Engineer: The target is a methyltransferase type 11 domain-containing protein from Alphaproteobacteria: MFTRLSQSLFEASIRSAYTRRFREKGAQAEGVFWASRLSQQARFEQVLQDMKSEQGTDRFSLADIGCGYGALFDYIRRTEAWRGIDYSGVDINKEMISYCQREHAQHKHRFTTGRKPDRAVDFAVFVGTFNLCHTDDYALWQDYILRQLALSWARVRTAMVLNITSQAEPLINNNIFYVQPEAFAERLAEAFGPTATCPTRFVQQDVTYVIAKEAK

The starting design is a 68-residue minibinder: MDVAAMTEEEFTKEANRYLNKALKAHANFYPHQGLGYTKEDQREFRRDAYEILDRAFEEFQEIKKEKK

Backbone model:
């Protein structure tokens, strides 16, 4: 009961803030609270390289959980190295999904309102999806993250890839959620499967996890 | 937490605790992210949040009926 209440309140807050920002800033990095297009693209490249390494090929399916206005899809389509990817995007914000479907009229089927992959995929990817938290309660937001990852886990064949803000100590500062990399890796491994930690190249205070279905 | 064992008063108090945390965090989120927080932003979120609480209370009432 109260787990669902908490989740509903977080989702209402997330939708409200992102809709307001998107209406003001439009379909660009700042419109979904990213500081710059370059730091957003560095995260995209890192998670795609991690998926390629884990899969052993550049041909795989992924679900982009929290896809926003579709920036990862745009990055994939304009980048020759990633043309073998079967992309799908999911977001709880209907306005974002409607934008994606209008902007990519021949790819409407790739975008779905929801919390989890719309079908079985090789990877679920979370690019900064949980960085901006909607509570001052660290334990409550961490529990929310684990519950959202669990929704995707059943539909993932290879791994989940999670990009998130990090610092030397776990904390919330200005609604930014920071994991301590080693401690959160242990939490993920306990909840799901073997977890590798990768630095996010060219991005400070950031970490990328690969949460594998099977030990390899 | 066993919701079926809670009184209506206990449930309301706990649900309001979650609501108040959400209201505070939402109001702080905007200036922390460089947005102005308008009265309309506050009213729109409050409306959605109270609707969520109303649904949670309806679910609680159904749980109490099924136990009896």

Where does it sit?

Analyst: Its two helices lie along the target's N-terminal helix, from F2 to R21, and its first helix also reaches target loops around F33, L132 to D137, and N174 and N175. Every structure and binding outcome here is a computer prediction, not a measurement.

Engineer: In what direction, if any, would F45->Y move binding?

Analyst: Downward, in the prediction. This second-helix ring still rests against target A12 and S13, and its new hydroxyl hydrogen-bonds to the backbone of target L9. Elsewhere, binder K24 loses its salt bridge to target D136. Burying the hydroxyl may cost more than the bond repays.

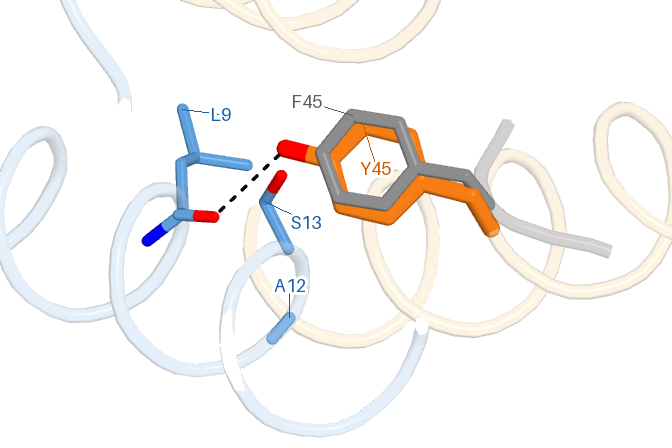
F45->Y, with the old side chain gray, the new one orange, and target L9, A12 and S13 blue. In every panel, a dashed line is a polar contact in that particular model; the text follows the consensus of the predictions, so the two can differ.

Engineer: Is A15->V/K21->F something I'd regret ordering?

Analyst: Probably; predicted binding gets far worse. Position 15 only grazes target F2 and L5 either way. Farther along the first helix, F21 trades lysine's salt bridge with target D137 for contact with T135 and D136, and binder K24, A25 and Y30 lose contacts too. An oily ring plausibly suits this acidic loop poorly, though neither swap is isolated.

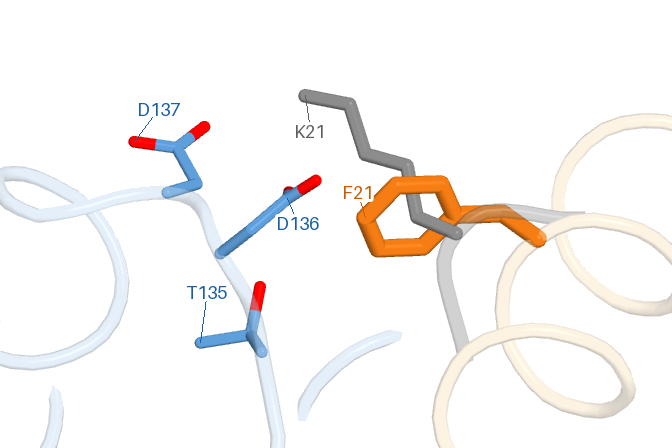
K21->F beside target T135, D136 and D137.

Engineer: Is L35->Y/F45->L tolerated without loss of affinity?

Analyst: No, predicted affinity falls sharply. In the running best, still the starting design, loop residue L35 lies against target R21 and F33, and F45 covers target A12 and S13. The variant cannot be placed reliably, so there are no new contacts to explain the loss.

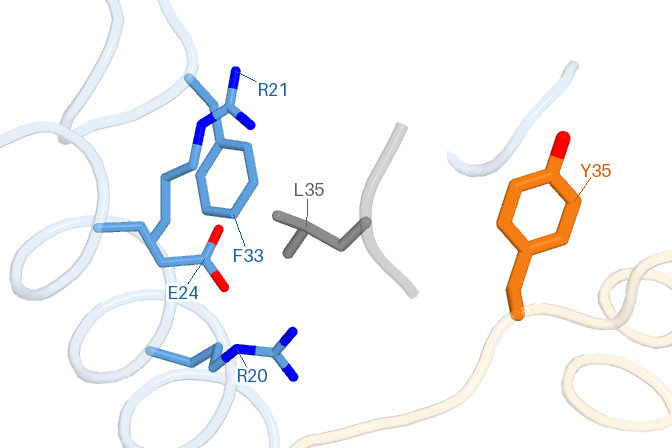
L35->Y laid onto the earlier design's pose, with target R20, R21, E24 and F33.

Engineer: Which way would A15->E/L19->I move binding?

Analyst: Steeply downward, as modelled. Both original first-helix residues only brush the target, A15 at F2 and L5, and L19 at L9. A charge near that hydrophobic patch could be costly, but without a trustworthy pose that is a guess.

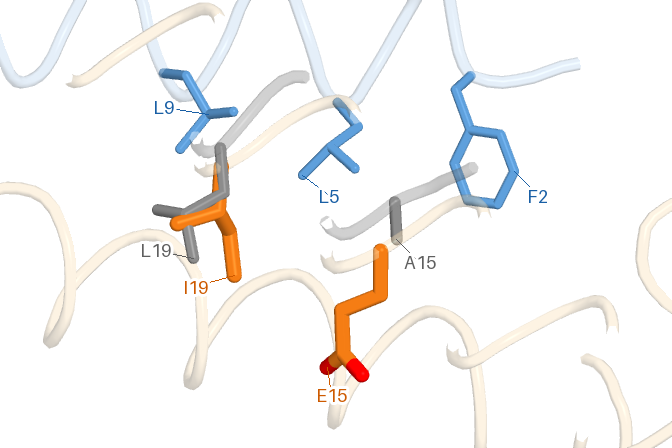
A15->E/L19->I near target F2, L5 and L9.

Engineer: Would I regret ordering N28->S/D41->K?

Analyst: Probably; computed binding gets worse. Position 28 stays at the fringe of target N175. On the second helix, D41's salt bridge with target R20 gives way to lysine lying against that arginine. Binder H32 also loses its hydrogen bond to target N175, while K21 gains a bridge to target D136. Pairing two positive charges is a likely, unproven, cause.

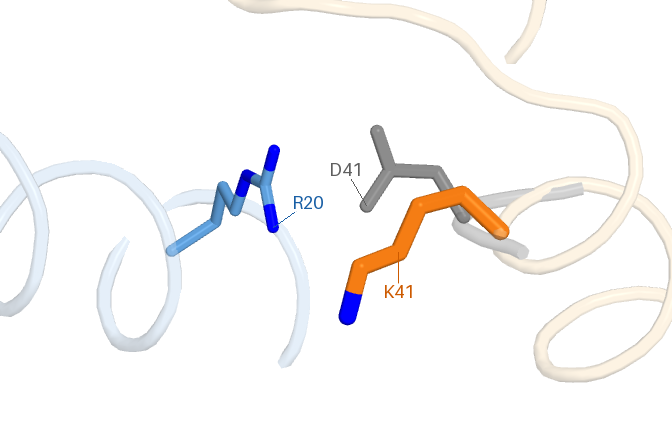
D41->K beside target R20.

Engineer: Is Y30->F tolerated without loss of affinity?

Analyst: Yes, and predicted affinity even improves, making this the running best. The first-helix ring stays against target A17 and R20 but gives up its hydrogen bonds to target S16. Perhaps those bonds do not repay the cost of stripping water from the hydroxyl.

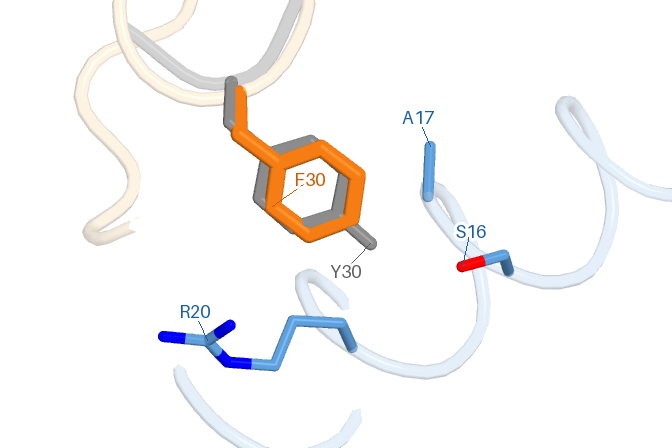
Y30->F with target S16, A17 and R20.

Engineer: From there, where would E14->Y/L53->H move binding?

Analyst: It is predicted to stay about put, so neither swap is kept. Tyrosine leans on target F2 as glutamate does. On the second helix, histidine largely gives up leucine's contact with target L5 and L9, while binder A56 now meets target L5, possibly compensating.

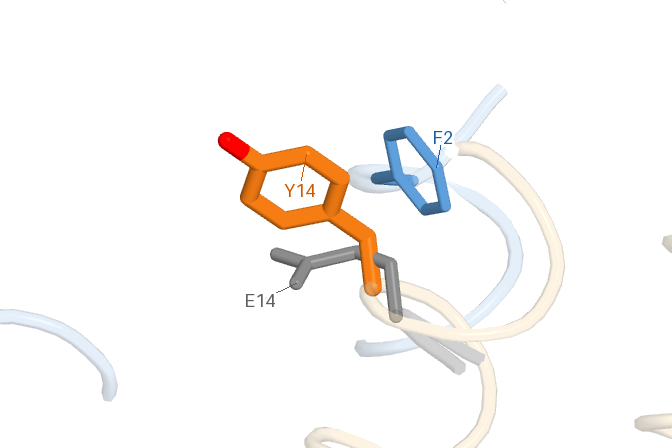
E14->Y beside target F2.

Engineer: Is Q33->T an order I'd regret?

Analyst: Probably; modelled binding weakens. At the end of the first helix, threonine keeps the backbone hydrogen bond to target R21 and contact with target F33, but loses glutamine's bond to the backbone of target N174. Binder L35 shifts from target R21 toward R20 and E24. A short, branched side chain may lack the reach this spot needs.

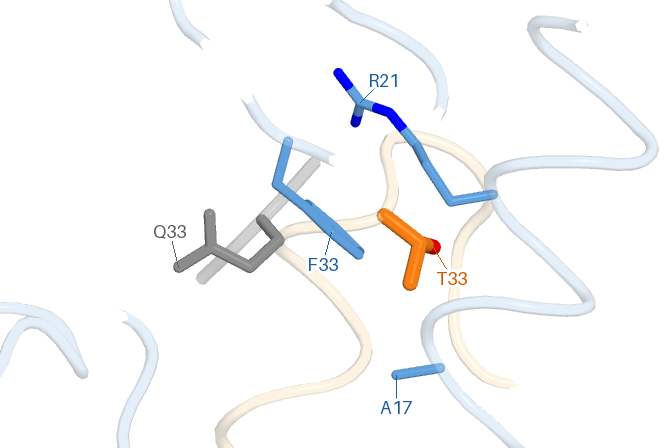
Q33->T, with the old binder laid onto the new pose, near target A17, R21 and F33.

Engineer: Does affinity hold up under N28->S/F29->V?

Analyst: Yes, it is even predicted to rise, and both first-helix swaps join the running best. S28 hydrogen-bonds to target N175, which asparagine hardly reaches. V29 keeps target L132, H134 and N175 but releases A17 and F33. Binder A25 and Q33 gain contact with target H134 and L132, respectively, so smaller residues may let the helix settle against the loops. N28->S also appears in an earlier, weaker pair, and neither swap can take sole credit.

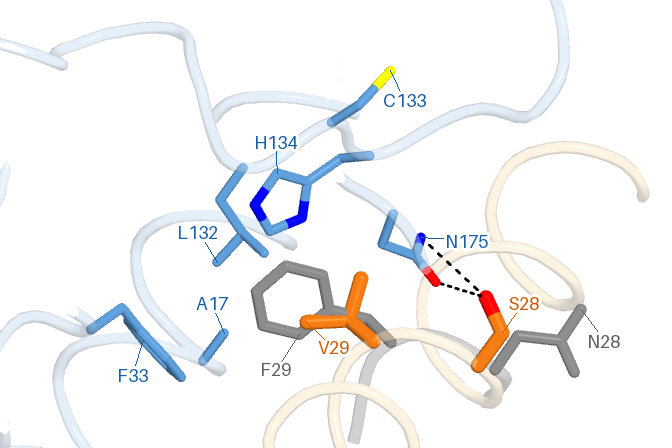
N28->S/F29->V with target A17, F33, L132, H134 and N175.

Engineer: In what direction would V3->P/F60->W take binding?

Analyst: No real direction is predicted, and the running best stands. Near the binder's N-terminus, proline keeps valine's contact with target M1 but drops F2. On the second helix, tryptophan rests against target M1, which phenylalanine only skims. The changes may cancel, or matter little at this edge.

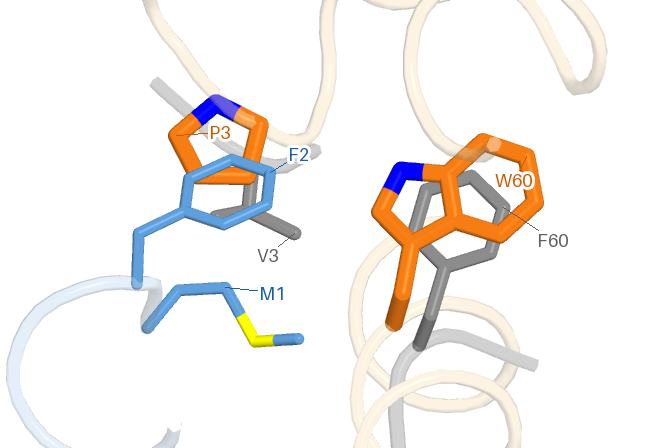
V3->P/F60->W beside target M1 and F2.

Engineer: Would I be sorry to order F30->I/L35->F?

Analyst: Probably; expected binding drops. I30 holds target A17 but loses R20, while F35 spreads from target R21 onto R20 and E24. Binder H32 loses its hydrogen bond to target N175. The wider loop contact apparently fails to offset these losses, though either swap could be responsible.

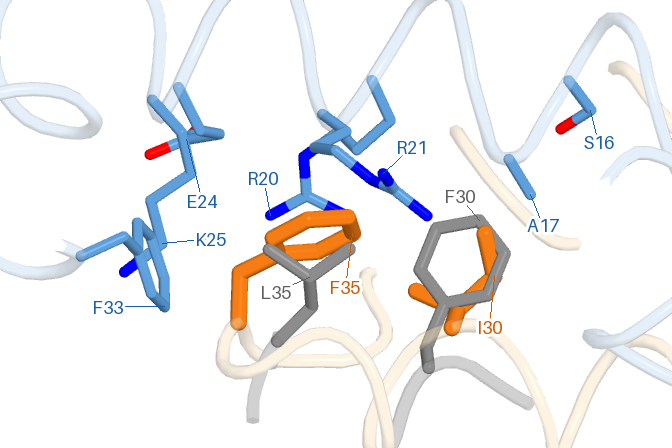
F30->I/L35->F with target A17, R20, R21 and E24.

Engineer: Is A22->F/F30->D tolerated?

Analyst: No, much of the predicted affinity is lost, and no dependable pose emerges. In the running best, A22 sits against target L9, and F30 against target A17 and R20. A ring may crowd the first spot, and aspartate may be a poor substitute for nonpolar bulk at the second, even near arginine.

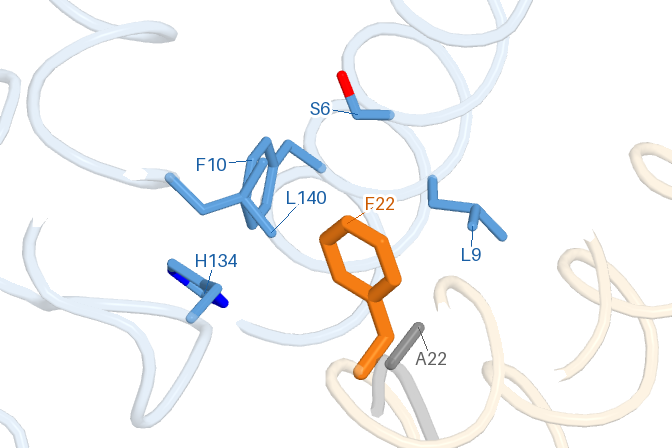
A22->F among target S6, L9, F10, H134 and L140.

Engineer: Which way, if any, would A25->D/H32->A move binding?

Analyst: Upward, by prediction, so this becomes the running best. On the first helix, A25 touches target H134 and T135; aspartate keeps T135 and adds a hydrogen bond to it, despite the like charge of nearby target D136. A32 touches target N174 and N175 without histidine's hydrogen bond. Binder K21 switches its bridge from target D137 to D136, perhaps easing the repulsion, while S28 loses its bond to target N175 and V29 its contact there. These mixed changes don't reveal which swap helps.

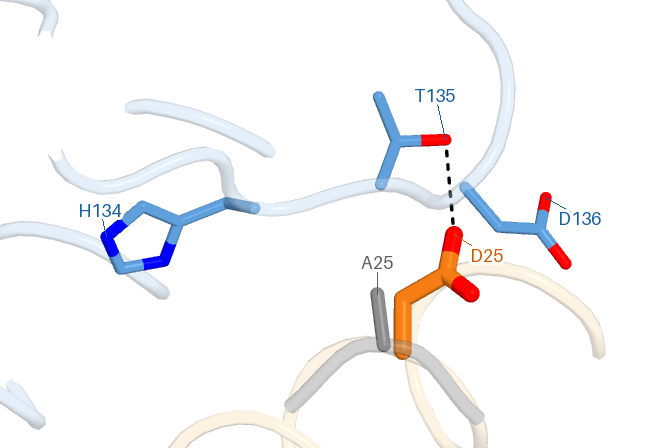
A25->D beside target H134, T135 and D136.

Engineer: Would I regret Q33->M/G36->P, binding-wise?

Analyst: Not really; computed binding is about unchanged, and neither is carried forward. Methionine loses the bond to target N174, keeps target F33 and L132, and adds packing against A17 and R21. In the loop, proline preserves glycine's backbone bond to target R20. Binder S28 regains its bond to target N175.

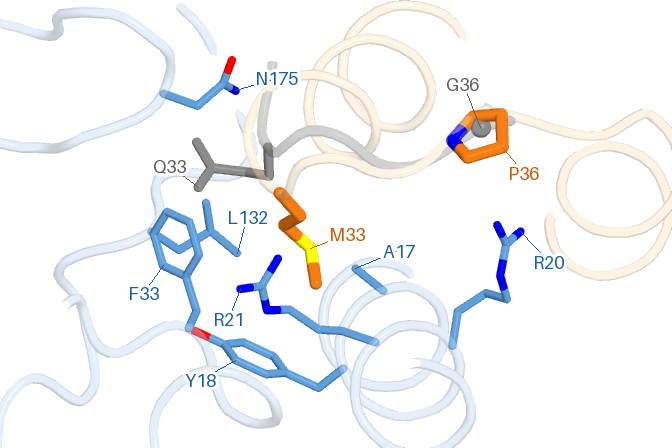
Q33->M/G36->P with target A17, R20, R21, F33 and L132.

Engineer: Is Q33->M/E51->K tolerated without loss of affinity?

Analyst: Yes, with predicted affinity about the same, so the running best stays. Methionine again exchanges the target N174 bond for broader packing, here including target Y18. Position 51, on the second helix, has no lasting target contact with either charge. Since threonine also loses that bond and fares worse, methionine's reach may compensate.

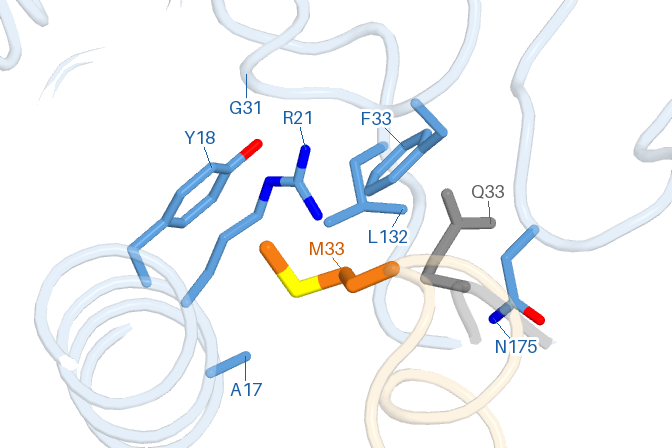
Q33->M among target A17, Y18, R21, F33 and L132.

Engineer: Which design is best overall?

Analyst: The one carrying A25->D/N28->S/F29->V/Y30->F/H32->A, with a confidently modelled interface and far better predicted binding than the start: MDVAAMTEEEFTKEANRYLNKALKDHASVFPAQGLGYTKEDQREFRRDAYEILDRAFEEFQEIKKEKK

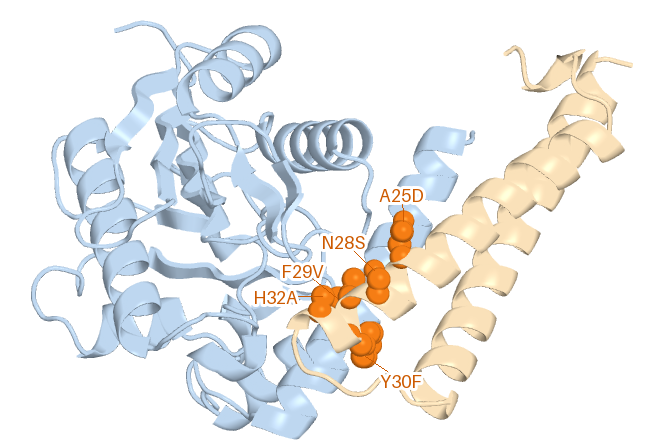
The final complex, with the target pale blue, the binder pale orange, and side chains that differ from the start as orange spheres.

Engineer: What does this target want from a binder?

Analyst: The predictions favor a largely nonpolar face along the target's N-terminal helix: binder F11 and Y18 at target F2, small A22 and I52 at target L9, and phenylalanine over tyrosine at both 30 and 45. Around that face, the best design keeps binder H26 bonded to target S16, and pairs binder K21, D41 and E59 with target D136, R20 and R4, though several of these positions are never varied.

Toward the target's loops, they favor D25 together with A32, S28 together with V29, and a long side chain at 33, glutamine or methionine rather than threonine. With less certainty, because the swaps come in pairs, they disfavor reversing the charge at 41, putting rings at 21, 22 or 35, removing rings from 30 or 45, and adding charge at 15.